# Side-chain substitutions in a minibinder against the amidase AmpD

The site on this target poses a mixed chemical problem. It is built largely from loops, where exposed backbone groups and polar side chains lie among aromatic and aliphatic ones. A binder has to cover the nonpolar surface while paying for any polar group it takes out of water.

The target is the N-acetylmuramyl-L-alanine amidase AmpD from Bacillota, possibly a single domain of it, and the binder is a 94-residue minibinder. All structures and binding outcomes here are computed predictions, with no experiment behind them.

Target sequence: MIYQSEPSMVSRSGWGARSATNNLVNLGSKQYIVIHHAGDANDNIVKVYPDEKAAMKRYQEIHMDSNGWADIGYHYCVGIKGTILQGRNDTKEGVHTPGYNYCSIAVMIHGNYDIRSLTSTQKSKLVSLLAWLCYTNNISPSKIYGHGDLASSSCPGSSVKSQLSSIRGLVMNKLYPQPEN

Starting binder: MSEVVTSNRSLMARAAAVYEAHRDADTLLLIFEDPDGESFTYRVNPRLHRNPQSFAEEVSQALLEAAGIDPDSLGPDGRLPRPLTLRVIVLDER

Here is the predicted structure of the unmutated complex.
Amino acid sequence: MIYQSEPSMVSRSGWGARSATNNLVNLGSKQYIVIHHAGDANDNIVKVYPDEKAAMKRYQEIHMDSNGWADIGYHYCVGIKGTILQGRNDTKEGVHTPGYNYCSIAVMIHGNYDIRSLTSTQKSKLVSLLAWLCYTNNISPSKIYGHGDLASSSCPGSSVKSQLSSIRGLVMNKLYPQPEN
Amino acid sequence: MSEVVTSNRSLMARAAAVYEAHRDADTLLLIFEDPDGESFTYRVNPRLHRNPQSFAEEVSQALLEAAGIDPDSLGPDGRLPRPLTLRVIVLDER
């Protein structure tokens, strides 16, 4: 793998995250990256909160106050404009894929991708994030899964699911570029 | 004894209590039944969890997904769209 720089992202303080309410469990093994979408019915959350920081705060509020979770369940998010936002600290277990939370990093894309299309900007930012995560954690791009690959779920929505193979290929090319000879 | 769960927060509290009571069991079956008699069973090894919050979070997510409820857009107070009955069965592999 060649070096991958950390992409620009909005930190927890940058979007106004609340602190986790309870002791989080250390994430000991990082074997998979699991791609999610928010999947809000009728795309409702991103319609009400078109500002990506505000949407991120709303998702954390739902997870902590409605679900009773210790923090937002996802480690990273990609907003509707392609902004990368830090979620739950990736040294801690997320809440995103039953049976895989102990061994995986979660990336959630804001919005519902059965309704909206993944934009070229979002895809480019997602590929950069995934390449960095694969590089820093020594994870093969072949271990990038959609939530529905691991559970009975329509997540991460048709527009994302149809592009997972292309996304893995683009990440592979960033990590193992062919020489220009 | 079975208990009625009306919110995800009460589910979280009940799941944490189940973990505290049965943390050394080999296998737990958590059986959730709706008023129409439709049920979901979640099989879990409680020894794979390090604390009651982690166990409760995973159980909560598994139930919401099985019920077709989006955990990213759950309503105020975490109220479930329908009440569920939770039963716990402790399994021994003998």

Each mutant is built on the incumbent, meaning the best design at that point, and is compared with it.

## Leucine 74 to methionine

In a word, the prediction for leucine 74 to methionine is "better". The binder's Leu74 sits in a loop and rests against the target's Ser66 and Asn67. Met74 only brushes those residues, but also reaches toward the target's Arg58 and Ile62, and the binder's Asp70 gains a hydrogen bond to the backbone of target Asp40. A flexible, unbranched side chain may let the loop settle more comfortably, although such light contacts explain little. The mutant becomes the incumbent.

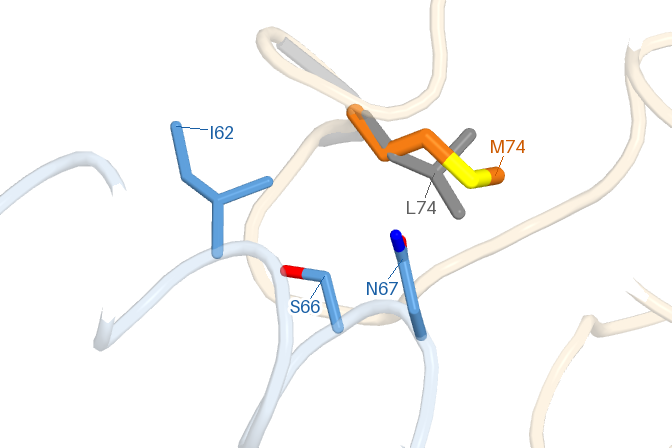
Leucine 74 to methionine near target Ile62, Ser66 and Asn67, with the old side chain gray, the new one orange and target residues blue. The close-ups each come from a single predicted structure, whose polar contacts are dashed; the text counts only contacts that most of the models share.

## Arginine 50 to lysine

Arginine 50 to lysine leaves the modelled complex about as stable as before. Either side chain at this binder loop position lies against the target's Val25. Both offer an aliphatic stem and a positive tip, so the contact probably has no need of arginine's guanidinium group. Arg50 stays.

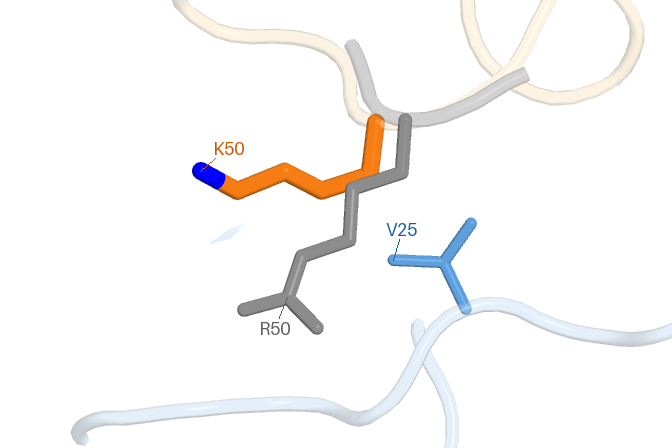
Arginine 50 to lysine beside target Val25.

## Glutamate 57 to lysine

After glutamate 57 to lysine, predicted binding is sharply reduced. Glu57, in the binder's second helix, lies against the target's Trp69 and Val95, hydrogen-bonds to the backbone of Ala70 and forms a salt bridge with Arg88. The lysine mutant has no reliable bound pose, so its contacts cannot be read. A positive charge facing the target's arginine is the likely trouble. The incumbent keeps Glu57.

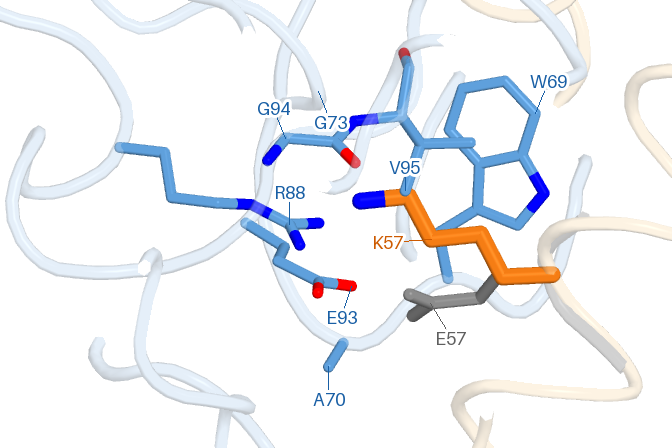
Glutamate 57 to lysine, laid onto the earlier design's pose, with target residues including Trp69, Ala70, Arg88 and Val95.

## Alanine 25 to tyrosine and leucine 64 to phenylalanine

The call for alanine 25 to tyrosine with leucine 64 to phenylalanine is that predicted binding is up. Binder position 25, in a loop, makes no lasting target contact as either residue. Leu64, in the second helix, makes none either, whereas Phe64 reaches the target's Asn67 and Trp69. Elsewhere, binder Asn8 gains contact with target Ser66, binder Tyr42 bonds to the backbone of target Gly99, and binder Arg9 loses its bond to the backbone of target Asp65.

An aromatic ring against a tryptophan is a plausible source of the gain, but the pairing prevents crediting either substitution alone. Both are carried forward.

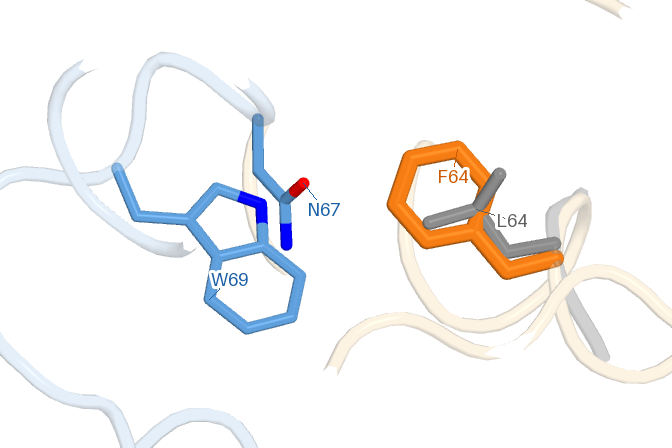
Leucine 64 to phenylalanine with target Asn67 and Trp69.

## Aspartate 70 to serine

Aspartate 70 to serine lowers this binder's predicted affinity by a wide margin. The binder's Asp70, in a loop, skims the target from Ala38 to Ala41, a stretch that includes the like-charged Asp40. Ser70 removes that charge and hydrogen-bonds to the backbone of target Ala38, while binder Asn8 loses its packing against target Ser66. The local changes look favorable and do not explain the drop: a new hydrogen bond is no guarantee of a better interface. Asp70 is retained.

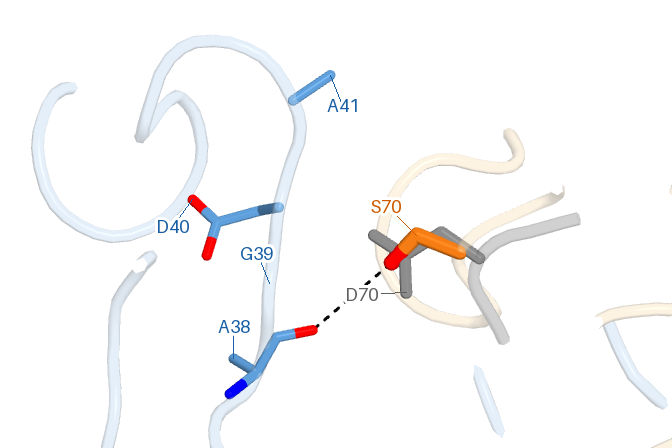
Aspartate 70 to serine beside target Ala38, Gly39, Asp40 and Ala41.

## Phenylalanine 64 to alanine and glutamate 65 to aspartate

In the modelled complex, the mutant combining phenylalanine 64 to alanine and glutamate 65 to aspartate binds far less favorably than the incumbent. Both substitutions shorten side chains in the second helix. Ala64 no longer reaches the target's Asn67 or Trp69. Asp65 keeps glutamate's contact with target Pro98 and its hydrogen bond to His147, but stops packing against that histidine.

Binder Asn8 also lets go of target Ser66, and binder Asn51 of target Asn23, although binder Arg9 picks up target Met64 and Gly68. Losing the aromatic ring may be the larger cost, but the two effects cannot be separated. Neither substitution is kept.

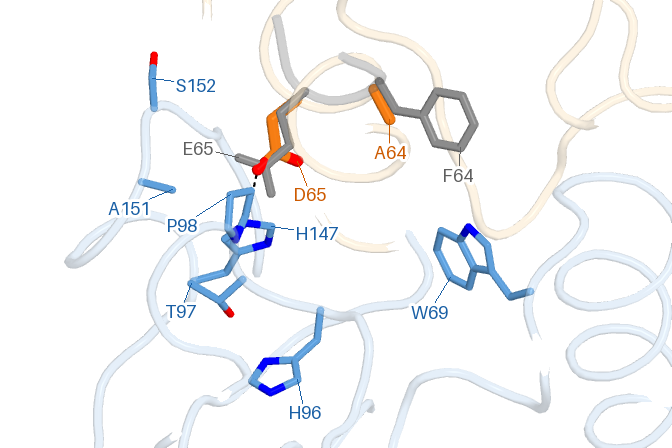
Phenylalanine 64 to alanine and glutamate 65 to aspartate, with target residues including Trp69, Pro98 and His147.

## Asparagine 8 to alanine

For asparagine 8 to alanine, the one-word prediction is "better". Asn8, in the binder's first helix, touches the target's Ser66 and Asn67 and hydrogen-bonds to the Ser66 backbone. Ala8 keeps only the Asn67 contact, while its neighbor Arg9 regains the bond to the backbone of target Asp65. Alanine suits helices and has no amide to strip of water, which may outweigh the lost bond. Ala8 joins the incumbent.

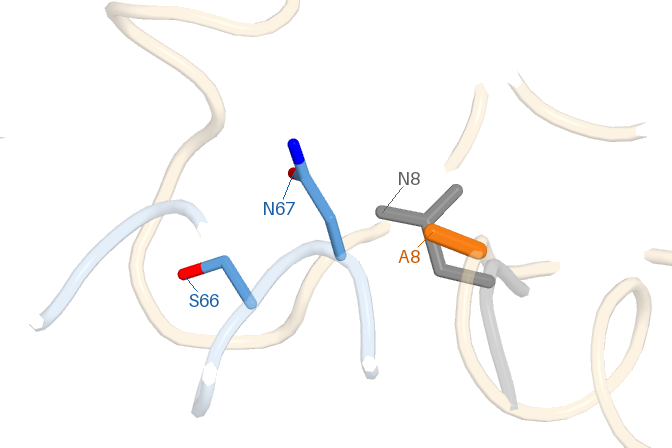
Asparagine 8 to alanine next to target Ser66 and Asn67.

## Glutamate 65 to histidine

Glutamate 65 to histidine destabilizes the predicted complex. The binder's Glu65 lies against target Pro98 and hydrogen-bonds to His147. His65 gives up both partners, instead touching the target's Ser152 and Ser153 and bonding to the Ser152 backbone. The serines appear to be a poor exchange for a pairing between a carboxylate and the target's histidine. Glu65 stays.

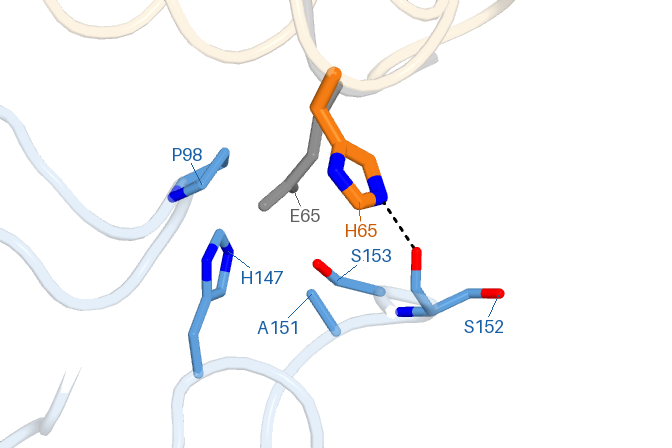
Glutamate 65 to histidine among target Pro98, His147, Ala151, Ser152 and Ser153.

## Proline 76 to glutamine

Predicted binding after proline 76 to glutamine is essentially unchanged. Pro76, in a binder loop, just grazes the target's Ser66, and Gln76 hydrogen-bonds to that residue through its own backbone. Replacing proline frees a backbone NH but also loosens the loop, and the effects may cancel. The incumbent keeps Pro76.

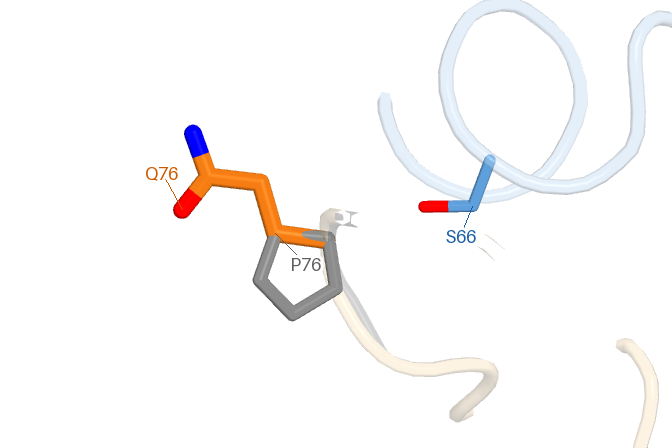
Proline 76 to glutamine near target Ser66.

## Asparagine 51 to serine

The call for asparagine 51 to serine is that computed binding is flat. Asn51, in the loop before the binder's second helix, hydrogen-bonds to the backbone of target Asn23. The shorter Ser51 loses that bond and only brushes target Val25. Meanwhile, binder Ser54 bonds to target Glu93 and binder Glu58 settles against target Pro98, perhaps making up the difference. Asn51 remains.

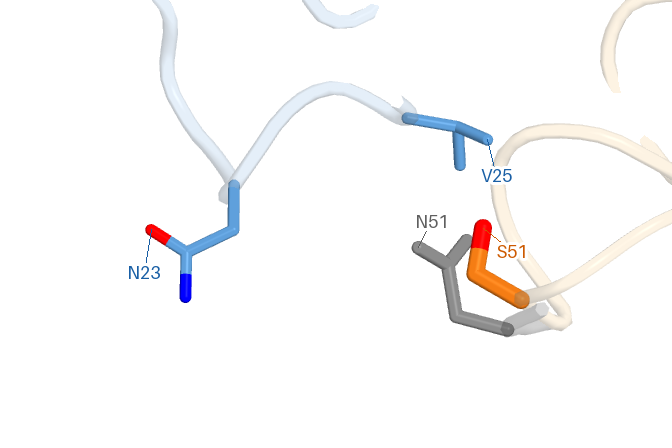
Asparagine 51 to serine with target Asn23 and Val25.

## Glutamate 57 to leucine

Glutamate 57 to leucine greatly lowers the binder's predicted affinity. Leu57 preserves the nonpolar contacts with the target's Trp69 and Val95, but can make neither the Arg88 salt bridge nor the bond to the Ala70 backbone. Binder Met12 also loses target Gly68 and Trp69, and binder Arg50 loses target Val25. Together with the lysine mutant, this suggests that packing is not enough here and that the carboxylate itself matters. The substitution is dropped.

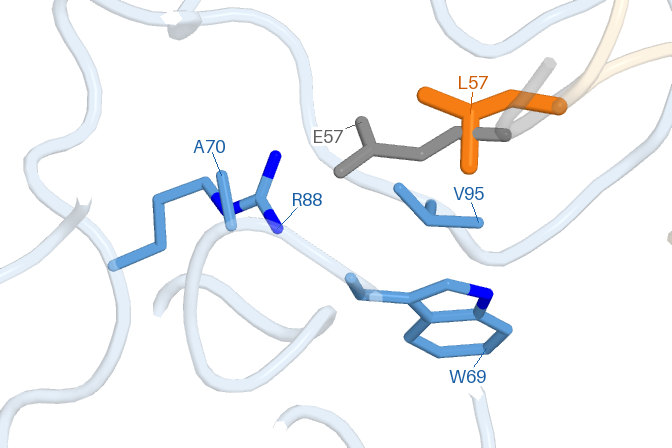
Glutamate 57 to leucine with target Trp69, Ala70, Arg88 and Val95.

## Glutamine 61 to isoleucine

In the modelled complex, the glutamine 61 to isoleucine mutant binds more favorably than the incumbent. Gln61, in the second helix, runs along the target from Val95 to Pro98, hydrogen-bonding to the His96 and Thr97 backbones and to Asn101. Ile61 forfeits those bonds and nestles against the target's Trp69, Val95, His96 and Pro98. Binder Glu58 takes over the bond to target Asn101.

A branched hydrocarbon probably suits this largely nonpolar patch better than an amide, whose bonds must first repay the cost of leaving water. Ile61 is carried forward.

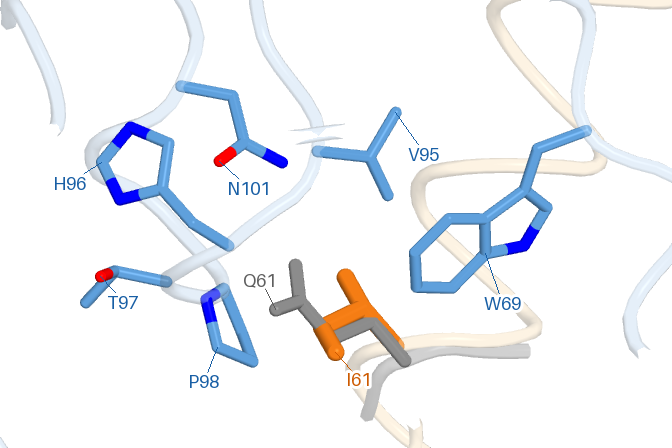
Glutamine 61 to isoleucine among target Trp69, Val95, His96, Thr97, Pro98 and Asn101.

## Glutamate 57 to tyrosine and phenylalanine 64 to leucine

The prediction for glutamate 57 to tyrosine with phenylalanine 64 to leucine is, in a word, "worse". Tyr57 keeps the contacts with the target's Trp69 and Val95 and a bond to the Ala70 backbone, but has no salt bridge to Arg88. Leu64 loses target Asn67 and only grazes Trp69.

Binder Arg9 and Gln53 let go of target Gly68, and binder Glu58 of target Asn101, while binder Ser54 gains target Glu93 and binder Met74 gains target Asn67. The decline fits a preference for an acid at 57 and a ring at 64, but cannot be divided between them. The incumbent stands.

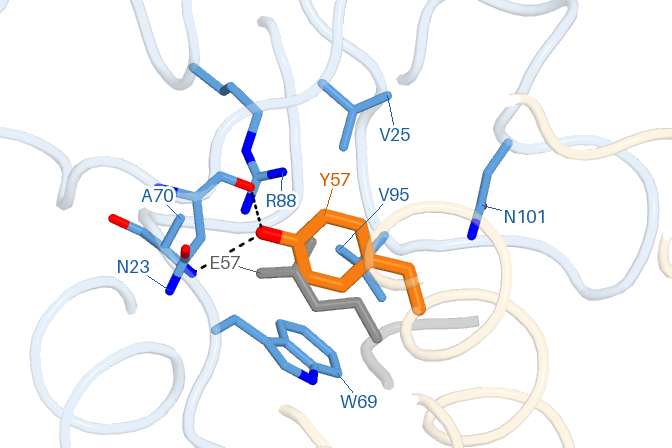
Glutamate 57 to tyrosine, with target residues including Trp69, Ala70, Arg88 and Val95.

## Aspartate 70 to histidine

Aspartate 70 to histidine leaves the predicted stability of the complex much the same. The binder's Asp70 lightly touches the target's Ala38, Gly39 and Asp40. His70 skims only Ala38 and Gly39, and binder Gln53 gains contact with target Asn22. Since histidine is tolerated, lost negative charge alone is unlikely to explain the serine result. Asp70 stays.

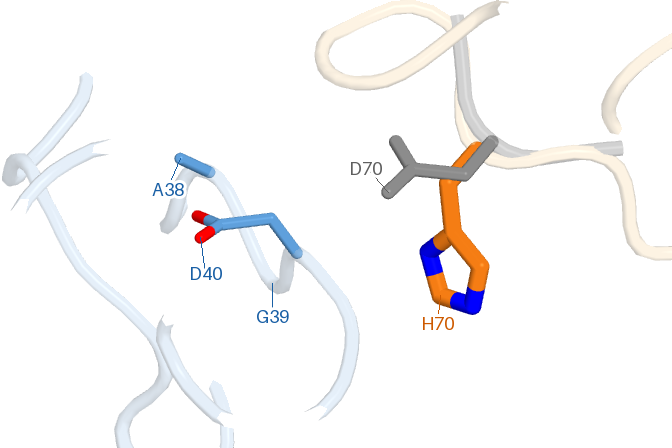
Aspartate 70 to histidine beside target Ala38, Gly39 and Asp40.

## Glycine 78 to threonine

After glycine 78 to threonine, predicted binding is greatly reduced. The binder's Gly78, in a loop, makes only glancing contact with target Ser66, and Thr78 has no persistent target partner. Binder Arg9 loses its bond to the backbone of target Met64 and its contact with Gly68. Glycine can adopt backbone angles that a β-branched residue resists, so a distorted loop is a possible cause, though the contacts do not establish it. Gly78 is kept.

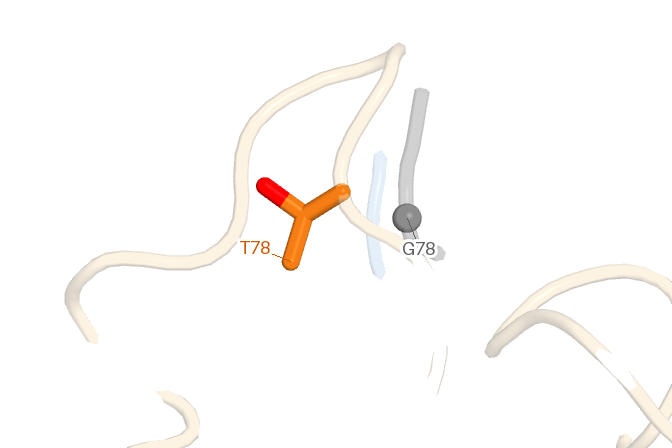
Glycine 78 to threonine, with the old binder laid onto the new pose and no target residue close enough to draw.

## The resulting design

The best design overall carries asparagine 8 to alanine, alanine 25 to tyrosine, glutamine 61 to isoleucine, leucine 64 to phenylalanine and leucine 74 to methionine. It is predicted to bind far better than the starting binder, and its interface is modelled with confidence.

Final binder: MSEVVTSARSLMARAAAVYEAHRDYDTLLLIFEDPDGESFTYRVNPRLHRNPQSFAEEVSIALFEAAGIDPDSMGPDGRLPRPLTLRVIVLDER

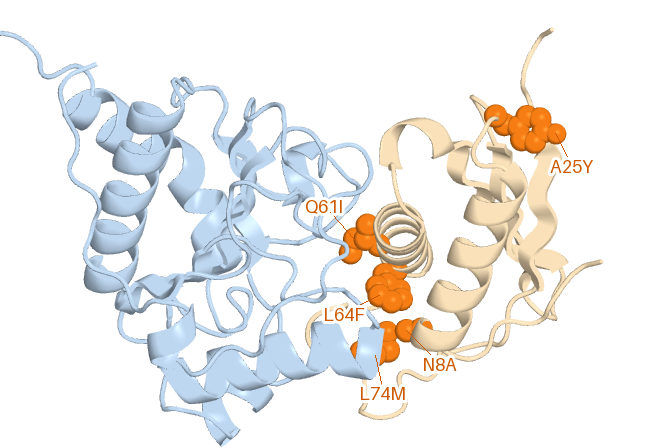
The whole final complex, with the target pale blue, the binder pale orange and the side chains that differ from the start as orange spheres.

## What this target wants from a binder

The predictions favor a second helix that covers the target's Trp69, Val95 and Pro98 with nonpolar side chains and keeps its acids facing specific partners. On the binder, that means glutamate at 57 for target Arg88 and the Ala70 backbone, isoleucine at 61, and glutamate rather than histidine at 65 for target His147. Phenylalanine at 64 also looks favorable, though it is only ever changed alongside another residue.

Around that core, the models prefer a small alanine at binder position 8, methionine at 74 and glycine at 78. Binder Arg9, Met12 and Asp72 also contribute contacts, the last hydrogen-bonding to target His63 and Tyr74, but none of them is varied. Binder positions 50, 51 and 76 tolerate the substitutions tried, and position 70 accepts histidine.

The predictions argue against a positive or purely nonpolar residue at 57, serine at 70, threonine at 78, and shortening 64 and 65 together. They also discourage judging a substitution by its hydrogen bonds alone, since modelled binding improves at 8 and 61 when the side chains that make those bonds are replaced.